# Shaping a minibinder for a MarR family regulator

The binder covers a patchwork of helices, strands and loops on its target, a DNA-binding transcriptional regulator of the MarR family. Nonpolar patches lie there among acidic and basic side chains.

Target sequence: MSTPSGEPQWLSEDEQRAWRAYLRGSRLIEEALDRDLQSHGVQLTEYEIISMLSESPARRLRMSSLADLVVQSRSRLTHTASRLEKRGWVVRESCLDDRRGVELVLTDAGWQAVQDMARVHVASVRRAVIDPVPAPLFKALGEAMDVIRTVLAPGGDEGEHPAVAREAVALEAHGPNQTRIPQAQTQGQTQPQTQA

Starting binder, 79 residues in three helices and a tail: MSEAIEEIRRHFERHKRYYPPRTQRRLTARFNAALRHFRENGITDPEEQKRYYNETIYDPFHEAFIRRFRRGRFGFRFF

This is the structural model for those sequences.
């Protein structure tokens, strides 16, 4: 729907109210999460990096991949990585095939820092978002964010590396053993034959 | 000097062990095919070997993680 005189389609009053609430709410959430982590000496941006590394096989990722995943410039990521390296939580390693590329690798100390801070972080997320927001509203918010993510970051570049994409799909489907991810003891009742 | 091949092998083994046995067998077959490719085509340049390994073996590891990320499959520690 285009405007008759080149005017944009301005937001309605209701749309503008919701948009402003989203902008302010999301900033306040980030500030709360960062404040809680900083009270334990860790910045939210640092935690994002080391938690992501902890979930990767072999606890490493290429710097270019990290930059894409955290939506940060290479220069900002490099700065955060240097801080993490000074803490002894990560190290840089050269990529095998390209001496100019580097991977960031989580150390044992970094792994321990993720585990310690996960308790702080999940409590902060519950206090700031999960507990005060009725479950149906939070579910609806997640659904809205999924739509936005799909529009802004559509599925992979299928045509660029077809063999790589095919193997990646296979690895995703039969990916790393994730049984070491901490879960509440609700999974203590295994159903071995029914889960197979 | 097969210093590059040993470095590649260590890298591969470090990543392979995170997968189930069925997948490990498939990955090992792909790795052995890469080694055969080097032998059959006289590829001895370390940089060429590492590039081929990354393109055919390692890049899928990265892409698989990225795909999980795009689908919102994170552990409880990631937000």
């Amino acid at each position: 729907m285009s405007t008759p005189s080149g005017e944009p389609q301005w937001l309605s009053e209701d749309e503008q109210r919701a948009w402003r609430a989203y902008l302010r709410g999301s900033r306040l959430i980030e500030e709360a999460l960062d404040r809680d982590l900083q009270s334990h000496g860790v910045q939210l941006t640092e935690y994002e990096i080391i938690s992501m590394l902890s979930e990767s096989p072999a606890r490493r990722l290429r710097m270019s991949s990290l930059a894409d995943l955290v939506v940060q410039s290479r220069s900002r990521l490099t700065h955060t990585a240097s801080r993490l390296e000074k803490r002894g939580w990560v190290v840089r390693e050269s990529c095998l095939d390209d001496r100019r590329g580097v991977e960031l690798v989580l150390t044992d100390a970094g792994w321990q820092a993720v585990q310690d801070m996960a308790r702080v972080h999940v409590a902060s997320v519950r206090r700031a978002v999960i507990d005060p927001v009725p479950a149906p509203l939070f579910k609806a918010l997640g659904e809205a964010m999924d739509v936005i993510r799909t529009v802004l970051a559509p599925g992979g570049d299928e045509g660029e590396h077809p063999a790589v994409a095919r193997e990646a799909v296979a690895l995703e489907a039969h990916g790393p053993n994730q049984t070491r991810i901490p879960q509440a003891q609700t999974q203590g009742q295994t159903q071995p034959q029914t889960q197979a | 000097m097969s210093e590059a091949i040993e470095e590649i092998r260590r890298h591969f083994e470090r990543h392979k062990r995170y997968y189930p046995p069925r997948t490990q067998r498939r990955l090992t077959a792909r790795f052995n095919a890469a080694l055969r490719h080097f032998r059959e085509n006289g590829i001895t340049d370390p940089e060429e070997q590492k590039r081929y390994y990354n393109e055919t073996i390692y890049d899928p590891f990265h892409e698989a993680f990225i795909r999980r990320f795009r689908r919102g499959r994170f552990g409880f520690r990631f937000f």

All structures and binding changes here are computed predictions, not experimental observations. Each step makes several swaps in the binder and is compared with the parent sequence, the best design up to that point.

## The third helix and the tail

Q: What does Y58S+F69S do to the starting binder?

A: It comes out behind in the prediction. Binder Tyr58 lies against target Arg62 and hydrogen-bonds to Glu103, whereas serine finds no lasting partner. Binder Phe69 covers target Met52 and Leu69, but serine reaches only Leu69. The binder shifts, and the loss of either ring could be the cause.

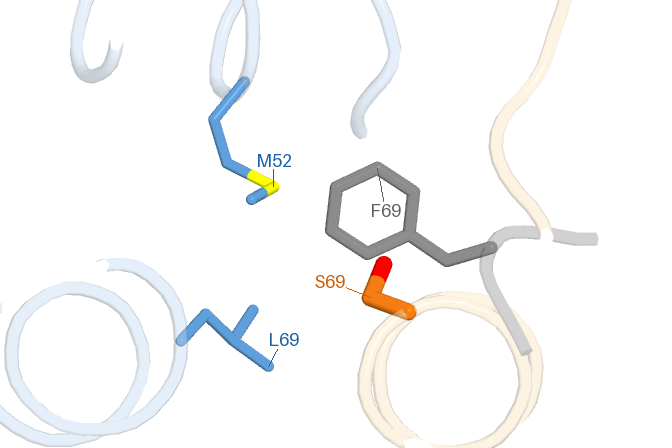
F69S beside target Met52 and Leu69, with the old side chain gray, the new one orange and target residues blue. Here and below, any dashes link polar atoms that lie close in one sampled model; the text counts only contacts that most of the models share.

Q: How does F65N+I66V fare?

A: The prediction puts it behind. In the parent sequence, Phe65 nestles among target Met52, Glu55, Ser56, Pro57 and Leu61, while Ile66 touches target Leu69. The variant cannot be placed reliably, so its contacts are unknown. A small polar amide plausibly makes a poor substitute for that well-surrounded ring.

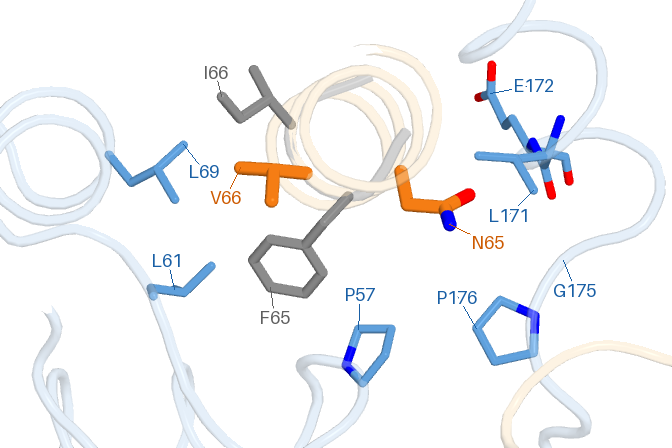
F65N+I66V laid onto the earlier pose, near target Pro57, Leu61 and Leu69.

Q: What follows from H62Y+E63D?

A: This pair comes out ahead in the prediction and is carried forward. Like the histidine, binder Tyr62 rests on target Leu61 and Arg62 and hydrogen-bonds to the Arg62 backbone, but it adds a hydrogen bond to target Ser65. The shorter acid at binder position 63 lets go of target Ala168. Tyrosine's longer polar reach may explain the gain, though the swaps act together and the pose moves.

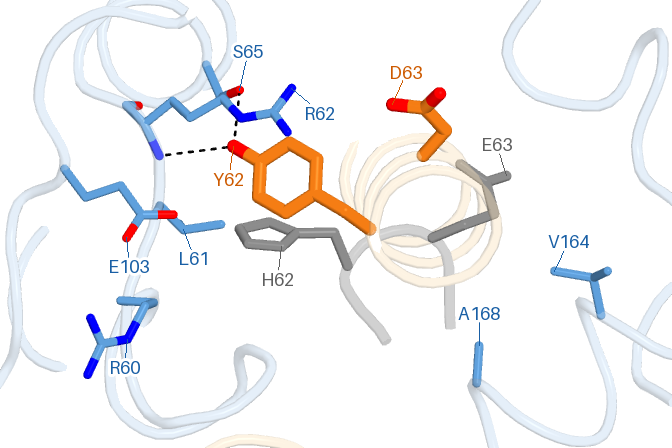
H62Y+E63D with target Leu61, Arg62, Ser65 and Ala168.

Q: Does R51W+F79I make a difference?

A: It comes out about level in the prediction, so the parent sequence stays. Tryptophan removes the like-charge pairing of binder Arg51 with target Arg99, but only grazes that region. Isoleucine settles on target Ala118, where binder Phe79 has no stable partner. Neither these changes nor a new salt bridge from binder Glu55 to target Arg100 yields a net benefit.

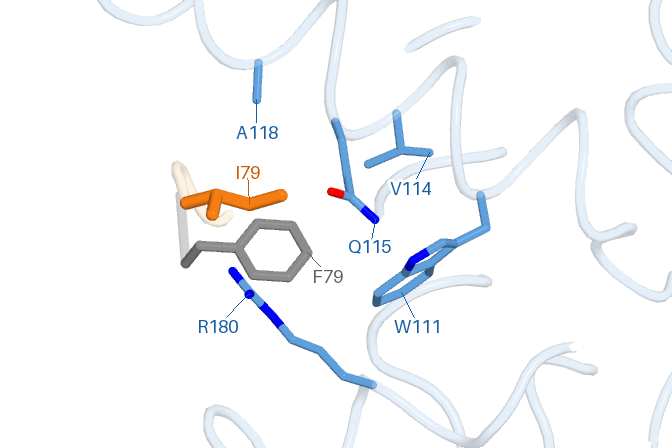
F79I near target Val114, Gln115 and Ala118.

Q: Where does Y53F+N54E+R70K land?

A: Behind the parent sequence, in the prediction. Binder Glu54 turns a simple contact with target Arg100 into a salt bridge, and Lys70 pairs with target Asp68, which the arginine only brushes. However, Phe53 loses the tyrosine's contact with target Leu96, and the binder adopts a different pose. New charge pairs alone do not guarantee a gain.

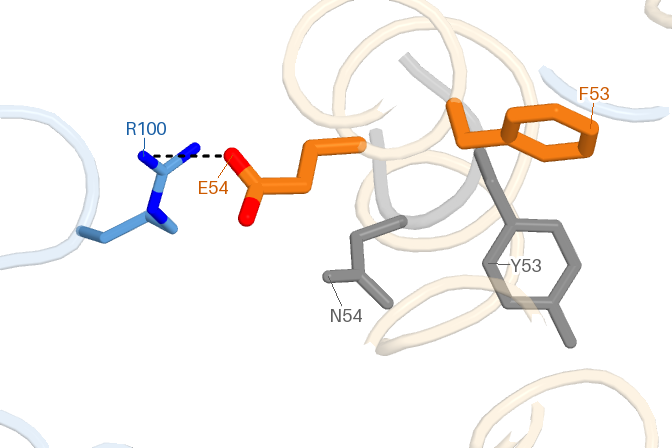
N54E and Y53F near target Arg100, with the old binder laid onto the new pose.

Q: What happens with F65K+F79L?

A: The variant comes out behind in the prediction. Binder Lys65 keeps the ring's contacts with target Glu55, Ser56 and Pro57, reaches Glu172 and hydrogen-bonds to the Glu55 backbone. Leu79, unlike the loose phenylalanine, finds target Glu48 and Met52. These contacts do not explain the decline, though a flexible, charged chain may fill the Phe65 site less well.

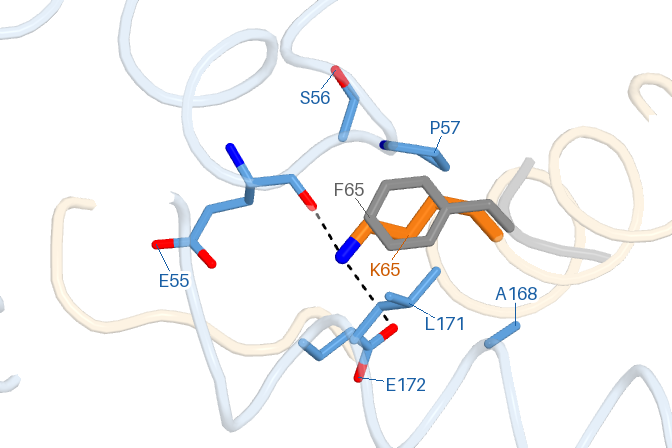
F65K among target Glu55, Ser56, Pro57 and Glu172.

Q: What is the effect of I8L+R70M+R77K?

A: It comes out far behind in the prediction. Either residue at binder position 8, in the first helix, only skims target Leu96. Met70 gives up the arginine's charge and makes a backbone hydrogen bond to target Arg149. Lys77 lacks the arginine's backbone hydrogen bond to target Tyr47. The pose shifts, but so large a drop has no clear source.

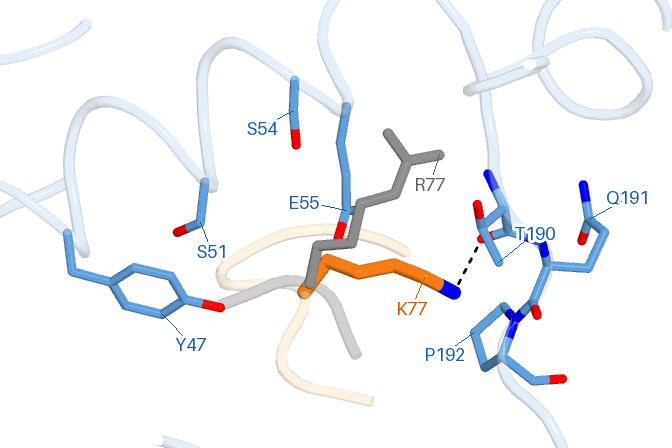
R77K near target Tyr47, Ser51 and Glu55.

## Around the target's charged 96–100 segment

Q: How does N54S+E55D compare?

A: The prediction places it ahead, and it becomes the parent sequence. Binder position 54 moves from target Arg100 to Asp97. Where binder Glu55 only brushes target Arg100, Asp55 forms salt bridges with both Arg99 and Arg100, despite nearing the like-charged Asp97. A short acid beside a small neighbor seems to suit these arginines.

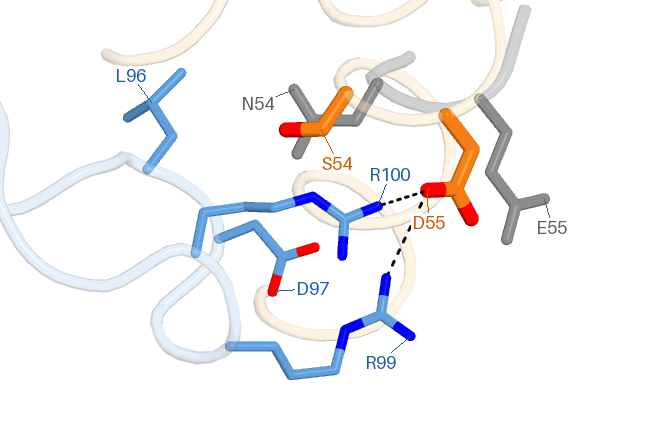
N54S+E55D beside target Asp97, Arg99 and Arg100.

Q: What about K50R+F79Q?

A: In the prediction, this pair comes out behind. Binder Arg50 keeps the lysine's contact with target Leu96 but brings its charge near Arg99, and binder Asp55 loses its bridge to that arginine. In the tail, Phe79 rests on target His121 in the parent sequence, while glutamine merely skims Ala118. Either disturbance could contribute.

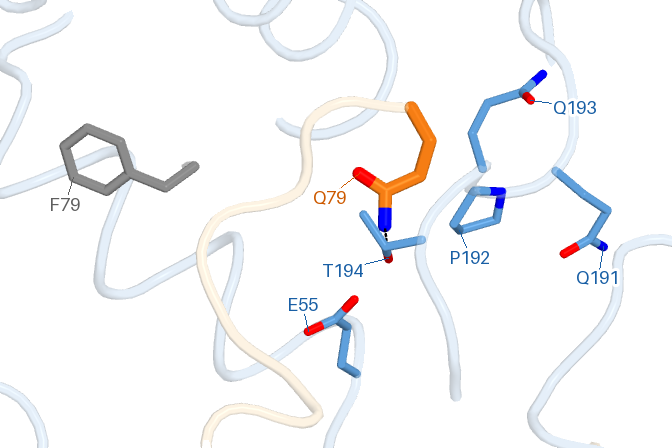
F79Q with target Glu55 and Gln191 to Thr194, the old binder laid onto the new pose.

Q: How does R51D+S54K+F69V turn out?

A: It too comes out behind in the prediction. Binder Asp51 trades a like-charge neighbor, target Arg99, for another, Asp97. Lys54 bridges to target Asp97, which the serine simply touches, but crowds the positive Arg100; binder Asp55 loses target Arg99. Val69, like the earlier serine, keeps target Leu69 and misses Met52, suggesting that this patch needs a larger side chain.

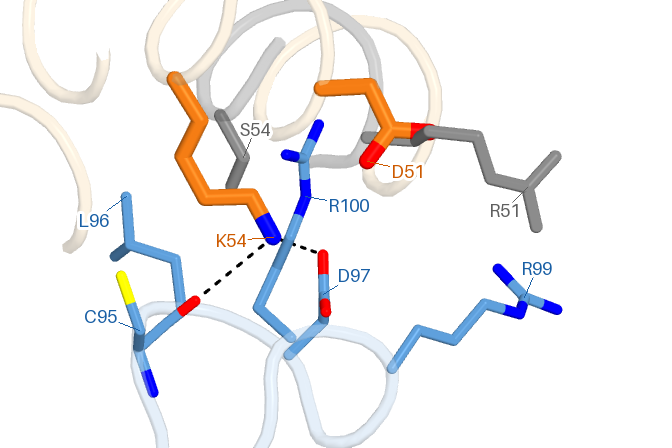
R51D and S54K among target Asp97, Arg99 and Arg100.

## The first two helices and their surroundings

Q: What does R22D+T23S+R77K bring?

A: It comes out ahead in the prediction, and all three swaps are kept. Binder position 22 has no lasting target contact before or after. Ser23 hydrogen-bonds to target Glu167, which the threonine only grazes, and binder Tyr19 also gains contact with Glu167. Lys77 loses the arginine's backbone hydrogen bond, by now to target Glu55. Better seating around Glu167 is a plausible reason. R77K also appears in a variant that falls far behind, so its own effect is unclear.

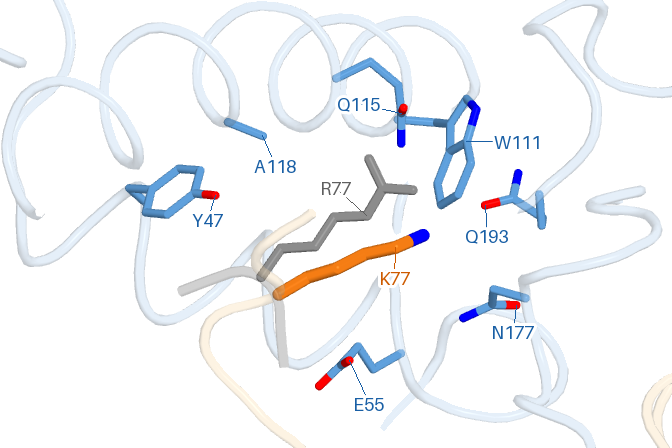
R77K with target Tyr47, Glu55 and Asn177.

Q: How does the binder respond to H15Y+F65Y?

A: The prediction leaves it behind. Binder Tyr15 keeps the histidine's contacts with target Ala58 and Arg60, adding Pro57 and a hydrogen bond to Arg60. Tyr65 bonds to the target's Glu55 backbone and touches Leu61 instead of Leu171. Meanwhile, binder Arg14 leaves target Arg60, and binder Arg73 loses its bridge to target Glu172. Those losses may outweigh the new bonds.

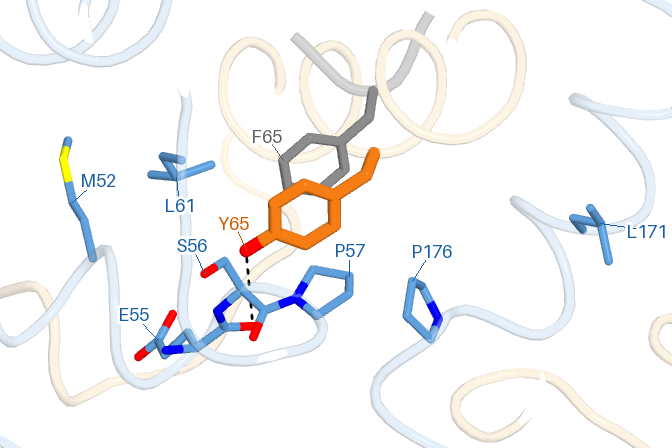
F65Y among target Glu55, Pro57, Leu61 and Leu171.

Q: Where does P20Y+K50Y end up?

A: Far behind in the prediction. Binder Pro20, in the loop before the second helix, touches target Ala170 and His174; tyrosine keeps only His174. Tyr50 retains the lysine's contact with target Leu96 and adds Asp97. The binder shifts, and its Arg14 and Tyr18 lose contacts along target Pro57 to Arg60. Proline's rigidity may help hold this region in place.

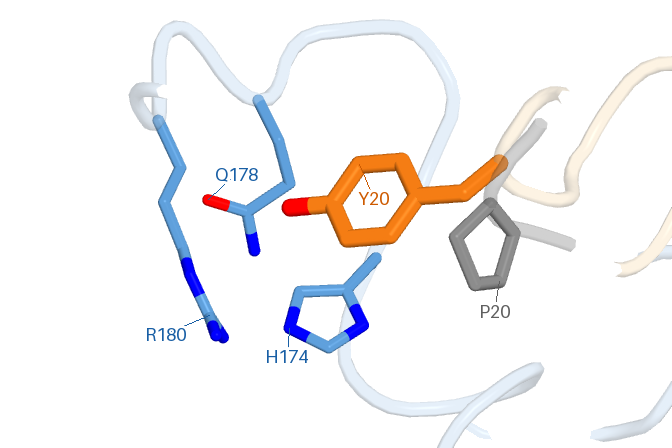
P20Y near target His174, with the old binder laid onto the new pose.

## The tail and the interface's edges

Q: What comes of H15Y+F76L+F79L?

A: This trio comes out behind in the prediction. Binder Tyr15 touches target Pro57 instead of Ala58 and Arg60. Leu76 sits on target Glu55, which the phenylalanine only skims, and Leu79 leaves target Ala118 for Tyr47, Glu48 and a backbone hydrogen bond to His121. As in the earlier H15Y step, binder Arg14 leaves target Arg60, hinting that the larger ring unsettles its neighbor.

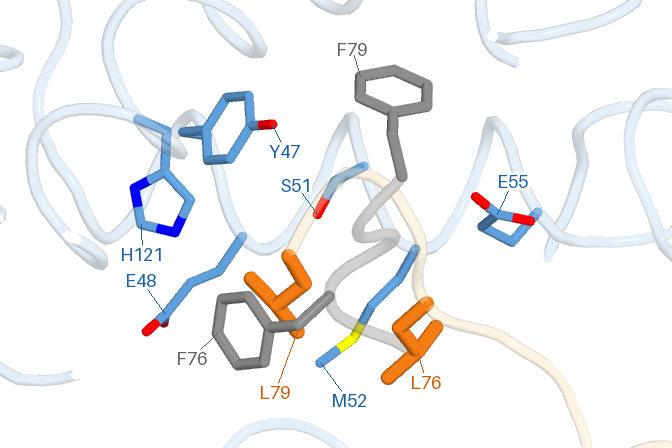
F76L and F79L near target Tyr47, Glu48, Glu55 and His121, with the old binder laid onto the new pose.

Q: And P60S+F76L?

A: The prediction puts it far behind. Binder Pro60, in the third helix, rests on target Val164, while serine contacts Glu167 instead. Position 76 only brushes target Ser51 and Glu55 either way. The pose shifts, and binder Tyr19 and Ser23 lose their contacts with target Glu167. Removing a compact nonpolar partner for the valine may unseat this region.

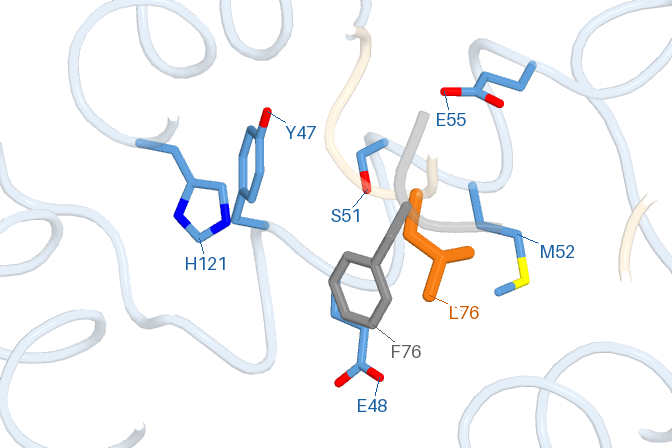
F76L near target Ser51, Met52 and Glu55.

Q: What does R71W+F78A+F79W do?

A: It comes out behind in the prediction. Binder Arg71, late in the third helix, makes a salt bridge with target Asp157 and a backbone hydrogen bond to Arg149; tryptophan keeps neither. Ala78 still touches target Val122, with less surface to offer, and Trp79 leaves target Ala118. Extra bulk apparently cannot make up for these losses.

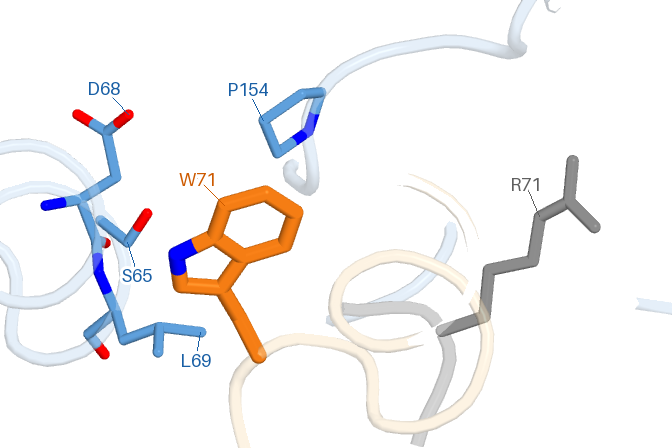
R71W near target Ser65, Asp68 and Leu69, with the old binder laid onto the new pose.

Q: What is the result of D59S+R73M?

A: The variant comes out far behind in the prediction. Binder Asp59 bridges to target Arg62 and Arg100, whereas serine offers only a hydrogen bond to Arg62. Met73 still touches target Glu172 but cannot replace the arginine's salt bridge. Binder Asp55 also loses its bridge to target Arg99. Stripping complementary charge from two separate regions is the likely cost.

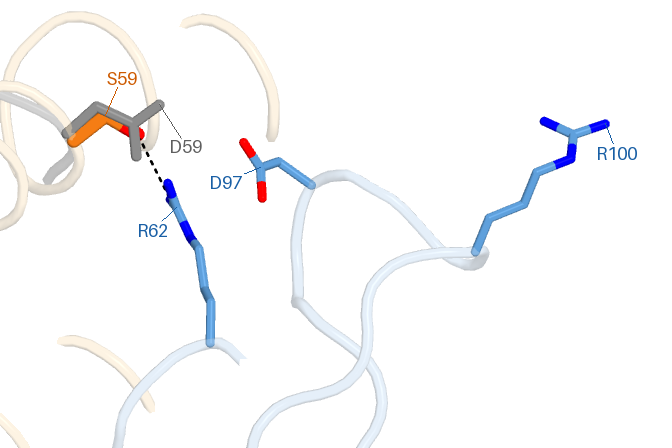
D59S with target Arg62, Asp97 and Arg100.

Q: How does Y19L+R51F perform?

A: It comes out far behind in the prediction. Binder Tyr19, in the first loop, spans target Glu167 and Leu171; leucine touches Pro57 instead. Phe51 lies against target Arg99 and Arg100 but lacks the salt bridge that Arg51 now makes with target Asp98. Since the earlier R51W variant stays level, losing Tyr19 may matter more, although the parent sequences differ.

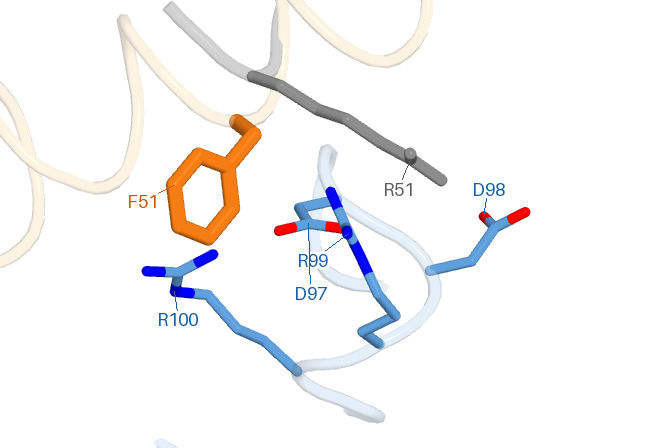
R51F beside target Asp98, Arg99 and Arg100.

## What this surface wants

The best design carries H62Y+E63D, N54S+E55D and R22D+T23S+R77K. It comes out far ahead of the start in the prediction, with a confidently modelled interface.

Final sequence: MSEAIEEIRRHFERHKRYYPPDSQRRLTARFNAALRHFRENGITDPEEQKRYYSDTIYDPFYDAFIRRFRRGRFGFKFF

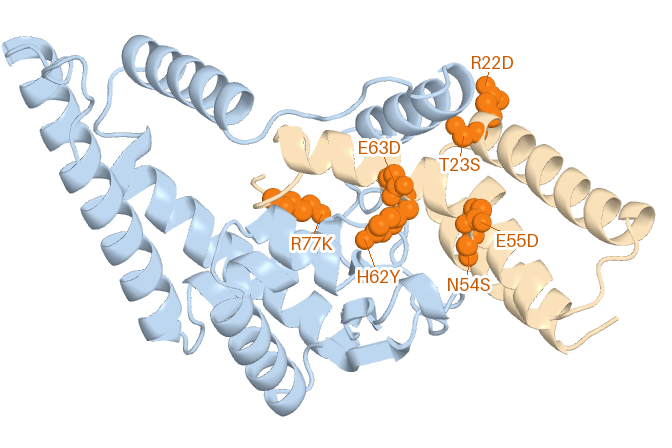
The final complex, with the target pale blue, the binder pale orange and side chains that differ from the start as orange spheres.

No swap is tested alone, so individual preferences remain inferences. The predictions favor an aromatic center on the binder: Tyr62 reaching target Arg62 and Ser65, Phe65 over target Pro57, and Phe69 across target Met52 and Leu69. Around it, they favor short acids at binder positions 55 and 59 facing the target's arginines, a small residue at 54, and arginines at 71 and 73 facing target Asp157 and Glu172. Binder Tyr19, Pro20, Ser23 and Pro60 supply a ring, rigidity and a small hydrogen-bond donor along target Val164 to His174.

The predictions argue against shrinking the central rings, adding polarity at binder position 65, enlarging His15, replacing Pro20 or Pro60, and neutralizing paired charges. Extra contacts in the tail bring no evident reward, and a new bond seems worthwhile only when the surrounding interface stays seated.